Ranking variants of an antibody Fv against ECM15

The starting design is an antibody Fv modelled against a largely helical face of the UPF0045 protein ECM15 from Eremothecium gossypii.

Target sequence: MSKLHTLVDICMVPLGTSSPSVSDYVTKIEKRIRESHLKSTMHSFGTTIEGPWDEVMSLIGQLHEYSHELGYVRIHTEMRLGTRTDKQQTAQDKVDVVEKKLSDY

Starting design: VH: EVQLVQSGAEVKKPGSSVKVSCKASGGTFSSYAFSWVRQAPGQGLEWMGAIFVAFGRTNYAQKFQGRVTITADESTSTAYMELSSLRSEDTAVYYCARHRFFSYYFDYWGQGTLVTVSS VL: NFMLTQPHSVSESPGKTVTISCTRSSGSISSFFVQWYQQRPGSAPTTVIYEDDELPSGVPDRFSGSIDSSSNSASLTISGLKTEDEADYYCQSLDITNREVIFGGGTKLTVL

The two are predicted to dock like this:
């Protein structure tokens, strides 16, 4: 599993829906991202997610599975992803006993 | 069909430790997280911690930090919770519960394990 | 940590509708998902609502969940009450700051 530091900007869009309730979908996706404990920022064109490669990619995969569980049969996701090797994973590399209540996921 | 089967009831003396097991079947064990939730007699539900199996990561409620250890064995598809320095107020039913990574929706629960701490 | 406050007990007659509230003491209820669990005496909890308003497979659609941002609360509504609905009900949400799962205190539903 890779711990490579990753920043991704994603926009997930359900296709072929007859419902205009896109705001409910976006809200549920955003809540799931927030519950991941990965650093994230929602913006007008999508959401940025930052963290170790294996956790970021697992979250994205689970967001697709989650979208299908919500009843959307086709999901289109645009991603712009970058990695870097000059940034240290602070929370996970420094699992602090005092901060053990903070999740690394 | 997903099933979580926990180890049997235990009677312990104060100051000792208990280790409860939770064997999962009917799913891909490593793709899930497992939480432990306890319920003292006549009381509500209290979350103790979770293990995120694929990442080997644990998260503990502050109340139990230093006394609880949650582990998983992928080869047997079994999660474990060990609680040390037992006191009478640790008498409770201990449940394991499964959830996805990055979600705390507990979709399946074990049957519960009664741990009684008596002098 | 915040608290999730539920009424200690509620009661209602068969065939009627009951609503159980779950009020968050600090921070916004709408920022994180709320789950609802049913626990019958002597049994493990089971999920009746997940992620605010979704029904697990096998849960009757007379169960519903909702979020009210103005009162900072979640609600579980059970319509067409049946005697088998008599149970304890718990809401649950995430404390992101402390990375802990918080349960409400529980509500005993009596079907008279």
């Amino acid at each position: 599993m890779s711990k490579l530091h990753t920043l991704v900007d994603i926009c997930m869009v359900p296709l072929g829906t007859s419902s205009p309730s896109v705001s409910d979908y976006v809200t549920k996706i955003e809540k799931r991202i927030r519950e991941s404990h990965l650093k994230s920022t929602m913006h007008s064109f999508g959401t940025t997610i930052e963290g170790p490669w294996d956790e970021v990619m697992s979250l994205i995969g689970q967001l697709h599975e989650y979208s299908h569980e919500l009843g959307y049969v086709r999901i289109h996701t645009e991603m712009r992803l970058g990695t870097r090797t000059d940034k240290q994973q602070t929370a996970q590399d420094k699992v602090d006993v005092v901060e053990k209540k903070l999740s690394d996921y | 069909e997903v099933q979580l089967v926990q180890s049997g009831a235990e009677v312990k003396k104060p100051g000792s430790s208990v280790k409860v097991s939770c064997k999962a079947s009917g799913g891909t064990f490593s793709s899930y997280a497992f939480s432990w939730v306890r319920q003292a007699p006549g009381q509500g539900l209290e979350w103790m911690g979770a293990i995120f199996v694929a990442f080997g990561r644990t998260n503990y409620a502050q109340k139990f930090q230093g006394r609880v250890t949650i582990t998983a064995d992928e080869s047997t598809s079994t999660a474990y919770m060990e609680l040390s320095s037992l006191r009478s107020e640790d008498t409770a039913v201990y449940y394991c519960a499964r959830h996805r990574f990055f979600s705390y929706y507990f979709d399946y629960w074990g049957q519960g394990t009664l741990v009684t701490v008596s002098s | 940590n915040f608290m999730l406050t539920q009424p200690h007990s509620v009661s209602e007659s068969p065939g009627k509708t009951v609503t159980i509230s779950c009020t968050r003491s600090s921070g916004s209820i709408s920022s994180f998902f709320v789950q609802w669990y049913q626990q019958r005496p002597g049994s493990a909890p089971t999920t009746v609502i997940y992620e605010d308003d979704e029904l697990p497979s096998g849960v009757p659609d007379r169960f519903s969940g909702s979020i009210d941002s103005s009162s900072n609360s979640a609600s579980l509504t059970i319509s067409g009450l049946k005697t088998e609905d008599e149970a304890d009900y718990y809401c649950q949400s995430l404390d992101i700051t402390n990375r802990e799962v918080i349960f409400g205190g529980g509500t005993k539903l009596t079907v008279l």

Binder residues are marked heavy or light, and numbering runs sequentially along each chain. Heavy Phe55 in CDR-H2 rests against target Asp54 and Glu55, while heavy Phe102 in CDR-H3 lies against target Ser36, Ser58 and Leu59. Light Phe33 in CDR-L1 covers the helix bearing target Lys28, Lys31 and Arg32, whose charges pair with acidic residues in CDR-L2.

All structures and binding outcomes here are predicted, not measured. Each variant is built on and compared with the reference, the best design so far.

1. Q: What does heavy Arg57Asp/light Ser30Asp/light Arg99Met do? A: Computed binding drops steeply, and the start remains the reference. Heavy Arg57 paired with target Glu55, which an aspartate might repel. The variant cannot be placed reliably, however, so the cause is uncertain.

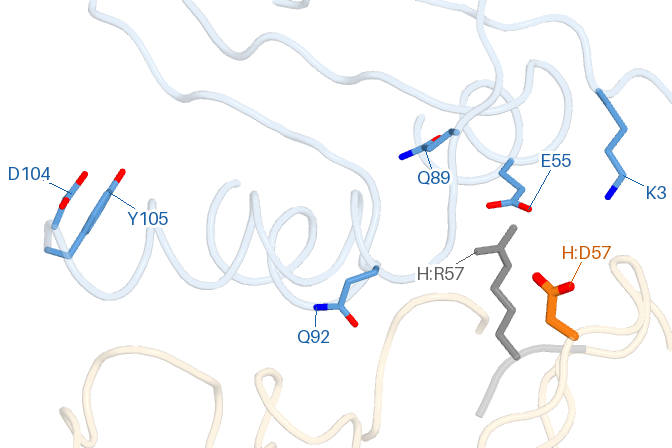
Heavy Arg57Asp is shown with the old side chain gray, the new one orange, and target residues including Lys3, Glu55 and Tyr105 blue. Only one of the repeated predictions is pictured each time, with dashes for its possible hydrogen bonds; the text goes by what most predictions agree on, which may be fewer bonds.

2. Q: How does heavy Arg57Tyr/Tyr104Asn compare? A: It is predicted to be neutral and is not kept. Heavy Tyr57 only grazes target Glu55, and heavy position 104 makes little contact with either side chain. The lost salt bridge to target Glu55 appears dispensable.

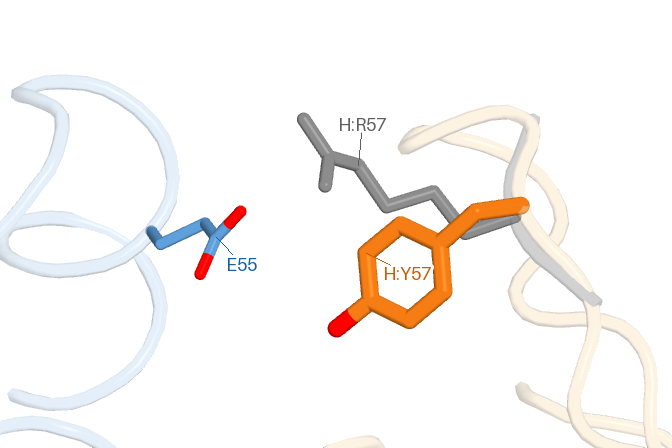
Heavy Arg57Tyr appears beside target Glu55, with the old binder overlaid on the new pose.

3. Q: Where does heavy Arg57Ser/light Ser31Thr/light Arg99Val rank? A: About level with the reference, which stays. Heavy Ser57 has no lasting contact, but light Thr31 leans on target Arg34, and light Val99 still meets target His37. Modest packing gains may offset the missing salt bridge.

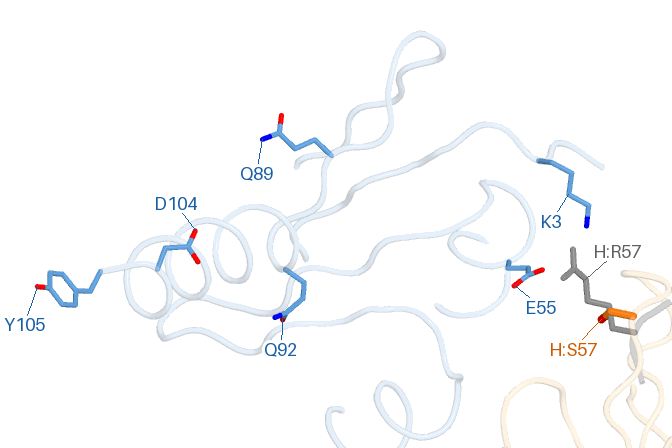
Heavy Arg57Ser is drawn with target Lys3, Glu55 and Tyr105.

4. Q: What follows from heavy Arg57Phe/heavy Ser103Val/light Thr97Val? A: The variant ranks lower and is dropped. Heavy Phe57 trades the salt bridge for contact with target His37, which light Ile96 and light Arg99 no longer touch. Heavy Val103 still meets target Arg32, and light position 97 remains unengaged. The rearrangement around target His37 may be the cost.

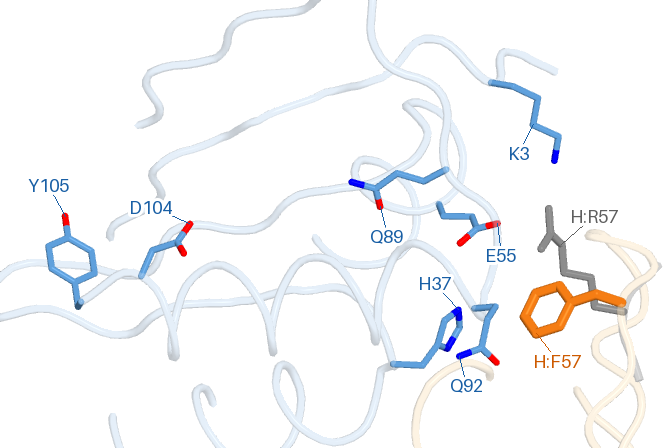
Heavy Arg57Phe is shown with target His37, Glu55 and Tyr105.

5. Q: How does heavy Arg57Thr/light Glu54Gln/light Arg99Lys fare? A: These mutations are expected to hurt, so the reference stands. Heavy Thr57 leaves target Glu55, light Gln54 touches target Lys28 without the former charge pairing, and light Lys99 stays on target His37. Heavy Arg100 also loses its salt bridge to target Glu65. The losses may add up, but the contacts single out no cause.

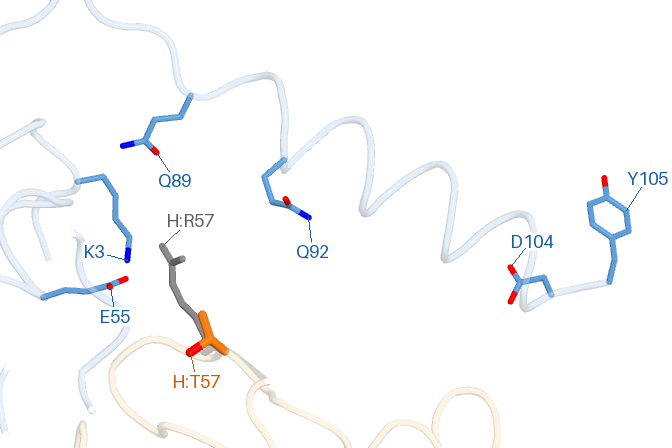
Heavy Arg57Thr appears with target Lys3, Glu55 and Tyr105.

6. Q: What is the effect of heavy Phe55Met/Phe101Tyr/Phe102Gln? A: It is predicted to be deleterious and is set aside. The binder shifts, and heavy Gln102 meets target Arg32 and Ser36, leaving the Ser58 and Leu59 patch that the ring covered. Heavy Met55 loses target Asp54, while heavy Tyr101 makes only glancing contacts. Reduced aromatic packing is a plausible reason.

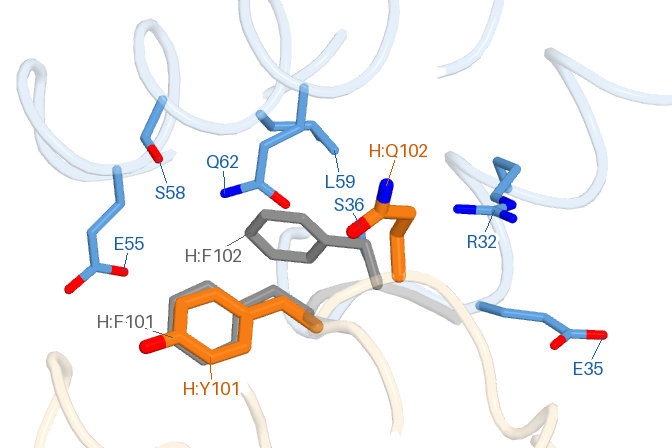
Heavy Phe101Tyr/Phe102Gln is drawn with target Arg32, Ser36, Ser58, Leu59 and Gln62.

7. Q: Where does light Ser30Tyr/Asp52Tyr/Glu54Asp rank? A: Far lower, leaving the reference unchanged. Tyrosine cannot reproduce the salt bridge from light Asp52 to target Lys31, and the shorter light Asp54 may struggle to reach target Lys28. With no dependable model of the complex, this remains conjecture.

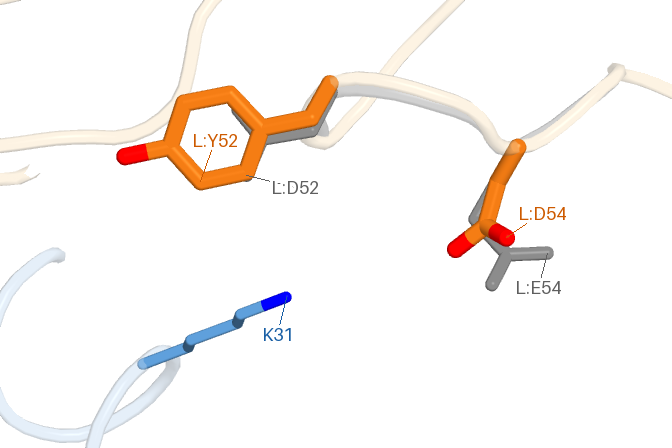
Light Asp52Tyr/Glu54Asp is shown near target Lys31, with the old binder overlaid on the new pose.

8. Q: What does heavy Phe52Ile/Phe101Gln do? A: Computed binding goes up sharply, and this variant becomes the reference. Heavy Phe101 only brushed target Ser58 and Gln62, whereas the glutamine hydrogen-bonds to both. Heavy Ile52 gives up the ring's contact with target Tyr105. The binder also shifts, losing salt bridges to target Glu65 and, from light Asp53, to target Lys28. An amide probably suits this polar stretch of helix better than a ring, though neither mutation is tested alone.

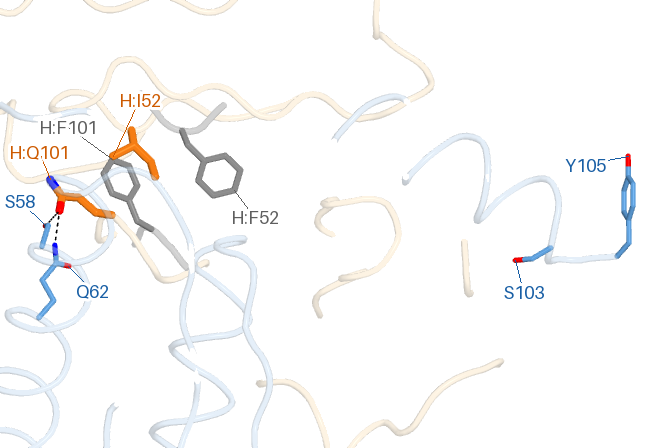
Heavy Phe52Ile/Phe101Gln appears with target Ser58, Gln62 and Tyr105.

9. Q: How does heavy Phe102Ser/light Phe33Tyr/light Arg99Lys compare? A: It ranks lower and is not kept. Light Tyr33 adds hydrogen bonds to target Tyr66 and the Lys28 backbone, but heavy Ser102 loses target Ser58, Leu59 and Gln62. Light Lys99 lets go of target His37, and heavy Gln101 loses its bond to target Gln62. As in variant 6, removing the ring of heavy Phe102 may be the main cost.

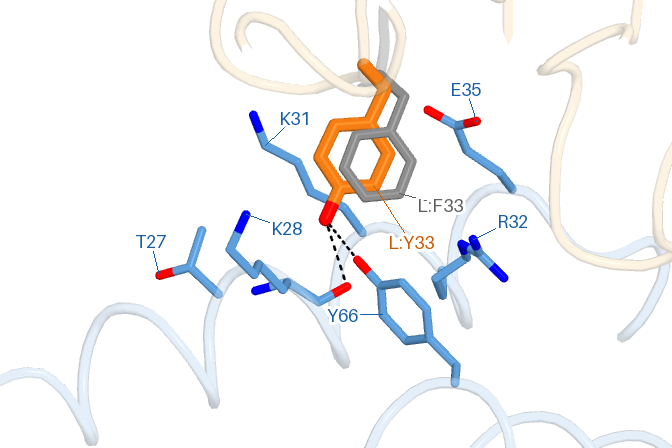
Light Phe33Tyr is drawn with target Lys28, Lys31, Glu35 and Tyr66.

10. Q: What follows from light Ser31Asp/Leu94Phe/Arg99Lys? A: The set is expected to help slightly, and all three mutations enter the reference. Light Asp31 keeps the backbone hydrogen bond to target Arg34 and adds a salt bridge. Light Phe94 rests on target Glu35, where leucine also reached Arg34, and light Lys99 merely skims target His37. The new charge pair may contribute, but its share is unknown.

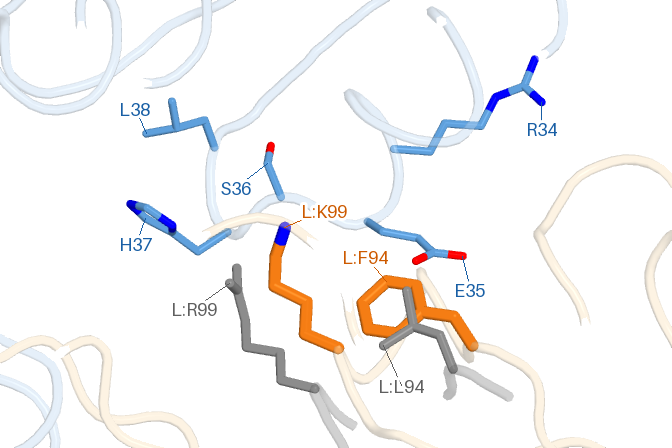
Light Leu94Phe/Arg99Lys is shown with target Arg34 through Leu38.

11. Q: How does light Ser30Gly/Phe32Val/Ile96Asp fare? A: It ranks slightly higher and becomes the reference. Light Gly30 loses a backbone hydrogen bond to target Lys31, and light Val32 touches target Glu35 where the ring met Arg34. Light Asp96 stays against target Arg34, whose positive charge should suit an acid. Light Lys99 now hydrogen-bonds to the backbone of target Arg34 and Leu38, so a better-seated CDR-L3 may explain the small gain.

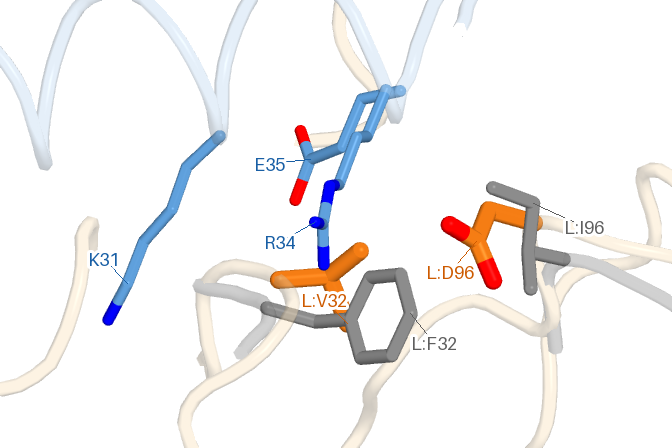
Light Phe32Val/Ile96Asp appears with target Lys31, Arg34 and Glu35.

12. Q: What is the effect of heavy Arg57Thr/light Asp31Ser/light Phe33Val? A: Computed binding goes down, and the reference holds. Light Phe33 spanned target Lys28, Lys31 and Glu35, but valine reaches only Lys31. Light Ser31 loses the salt bridge to target Arg34, and heavy Thr57 holds target Glu55 by a hydrogen bond instead of a charge pair. Reduced coverage of the helix is a likely contributor.

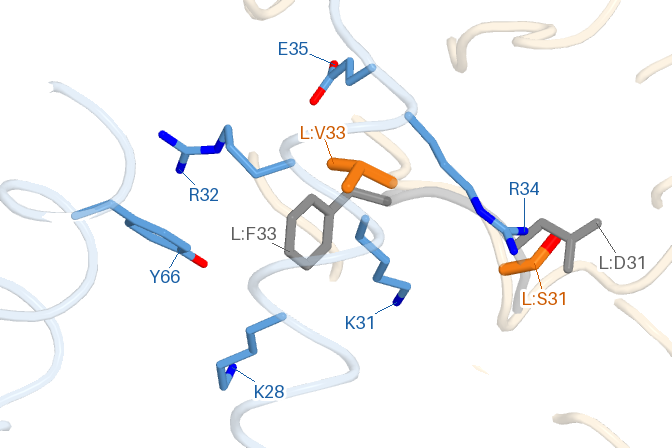
Light Asp31Ser/Phe33Val is drawn with target Lys28, Lys31, Arg34 and Glu35.

13. Q: What does light Asp31Ser/Glu54Gln/Asp96Ser do? A: The prediction is neutral, so the reference stays. Light Ser31 exchanges the salt bridge to target Arg34 for a backbone hydrogen bond, and light Ser96 still touches that arginine. Light Gln54 disengages from target Lys28. Neither lost salt bridge seems essential, perhaps because water competes well for surface charges. This cautions against crediting light Asp31 alone for variant 10.

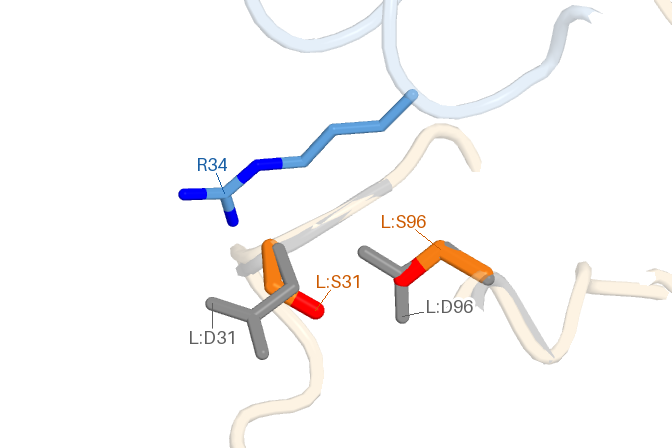
Light Asp31Ser/Asp96Ser is shown beside target Arg34.

14. Q: How does heavy Phe55Lys/light Val32Gln/light Phe33Asp compare? A: It is predicted to be strongly deleterious and is discarded. No trustworthy pose emerges, so the new contacts are unknown. Charged side chains replace two rings that lay on separate target helices, probably sacrificing packing, and light Asp33 might also repel target Glu35.

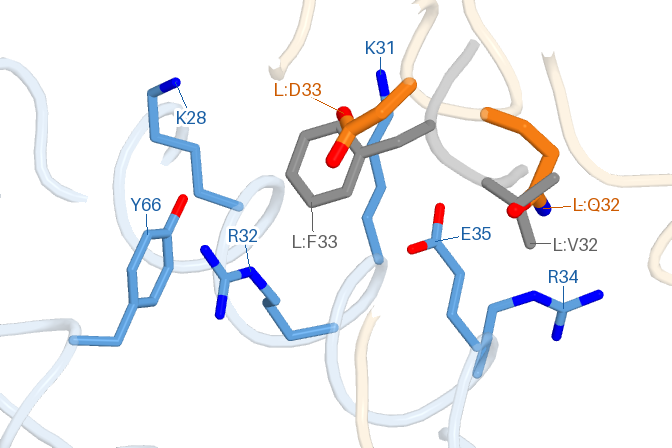
Light Val32Gln/Phe33Asp appears with target Lys28, Lys31, Arg32 and Glu35.

The best design overall is variant 11, which ranks far above the start and has a confidently predicted interface. It carries heavy Phe52Ile/Phe101Gln and light Ser30Gly/Ser31Asp/Phe32Val/Leu94Phe/Ile96Asp/Arg99Lys.

Final design: VH: EVQLVQSGAEVKKPGSSVKVSCKASGGTFSSYAFSWVRQAPGQGLEWMGAIIVAFGRTNYAQKFQGRVTITADESTSTAYMELSSLRSEDTAVYYCARHRQFSYYFDYWGQGTLVTVSS VL: NFMLTQPHSVSESPGKTVTISCTRSSGSIGDVFVQWYQQRPGSAPTTVIYEDDELPSGVPDRFSGSIDSSSNSASLTISGLKTEDEADYYCQSFDDTNKEVIFGGGTKLTVL

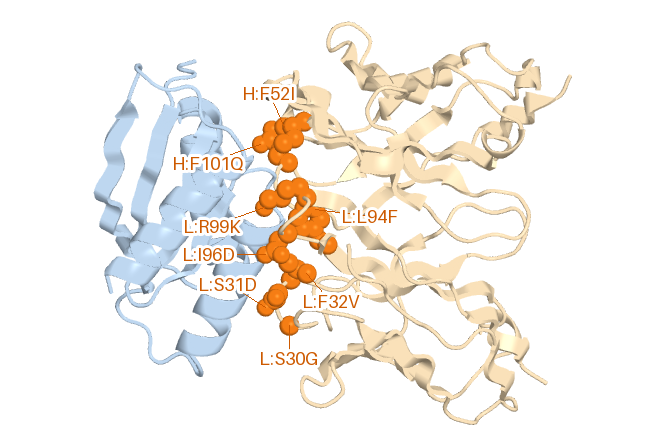
The whole final complex is shown with the target pale blue, the binder pale orange, and side chains that differ from the start as orange spheres.

Against this target, the predictions favor three aromatic anchors: heavy Phe55 on target Asp54, Glu55 and Ser58, heavy Phe102 on target Ser36, Leu59 and their neighbors, and light Phe33 across target Lys28, Lys31 and Glu35. They also favor a hydrogen-bonding glutamine at heavy 101, facing target Gln62, together with isoleucine at heavy 52.

Around this core, the preferred design keeps acids at light 51 and 52 opposite target Arg32 and Lys31. Smaller predicted gains accompany acids at light 31 and 96 near target Arg34 and a lysine at light 99 reaching the target backbone. Those two acids appear replaceable, as do the charges at heavy 57 and light 54.

The changes to avoid are small, polar or charged replacements for the three rings and, less certainly, an acid at heavy 57 or tyrosines at light 30 and 52. Because every variant combines mutations, each of these preferences is an inference.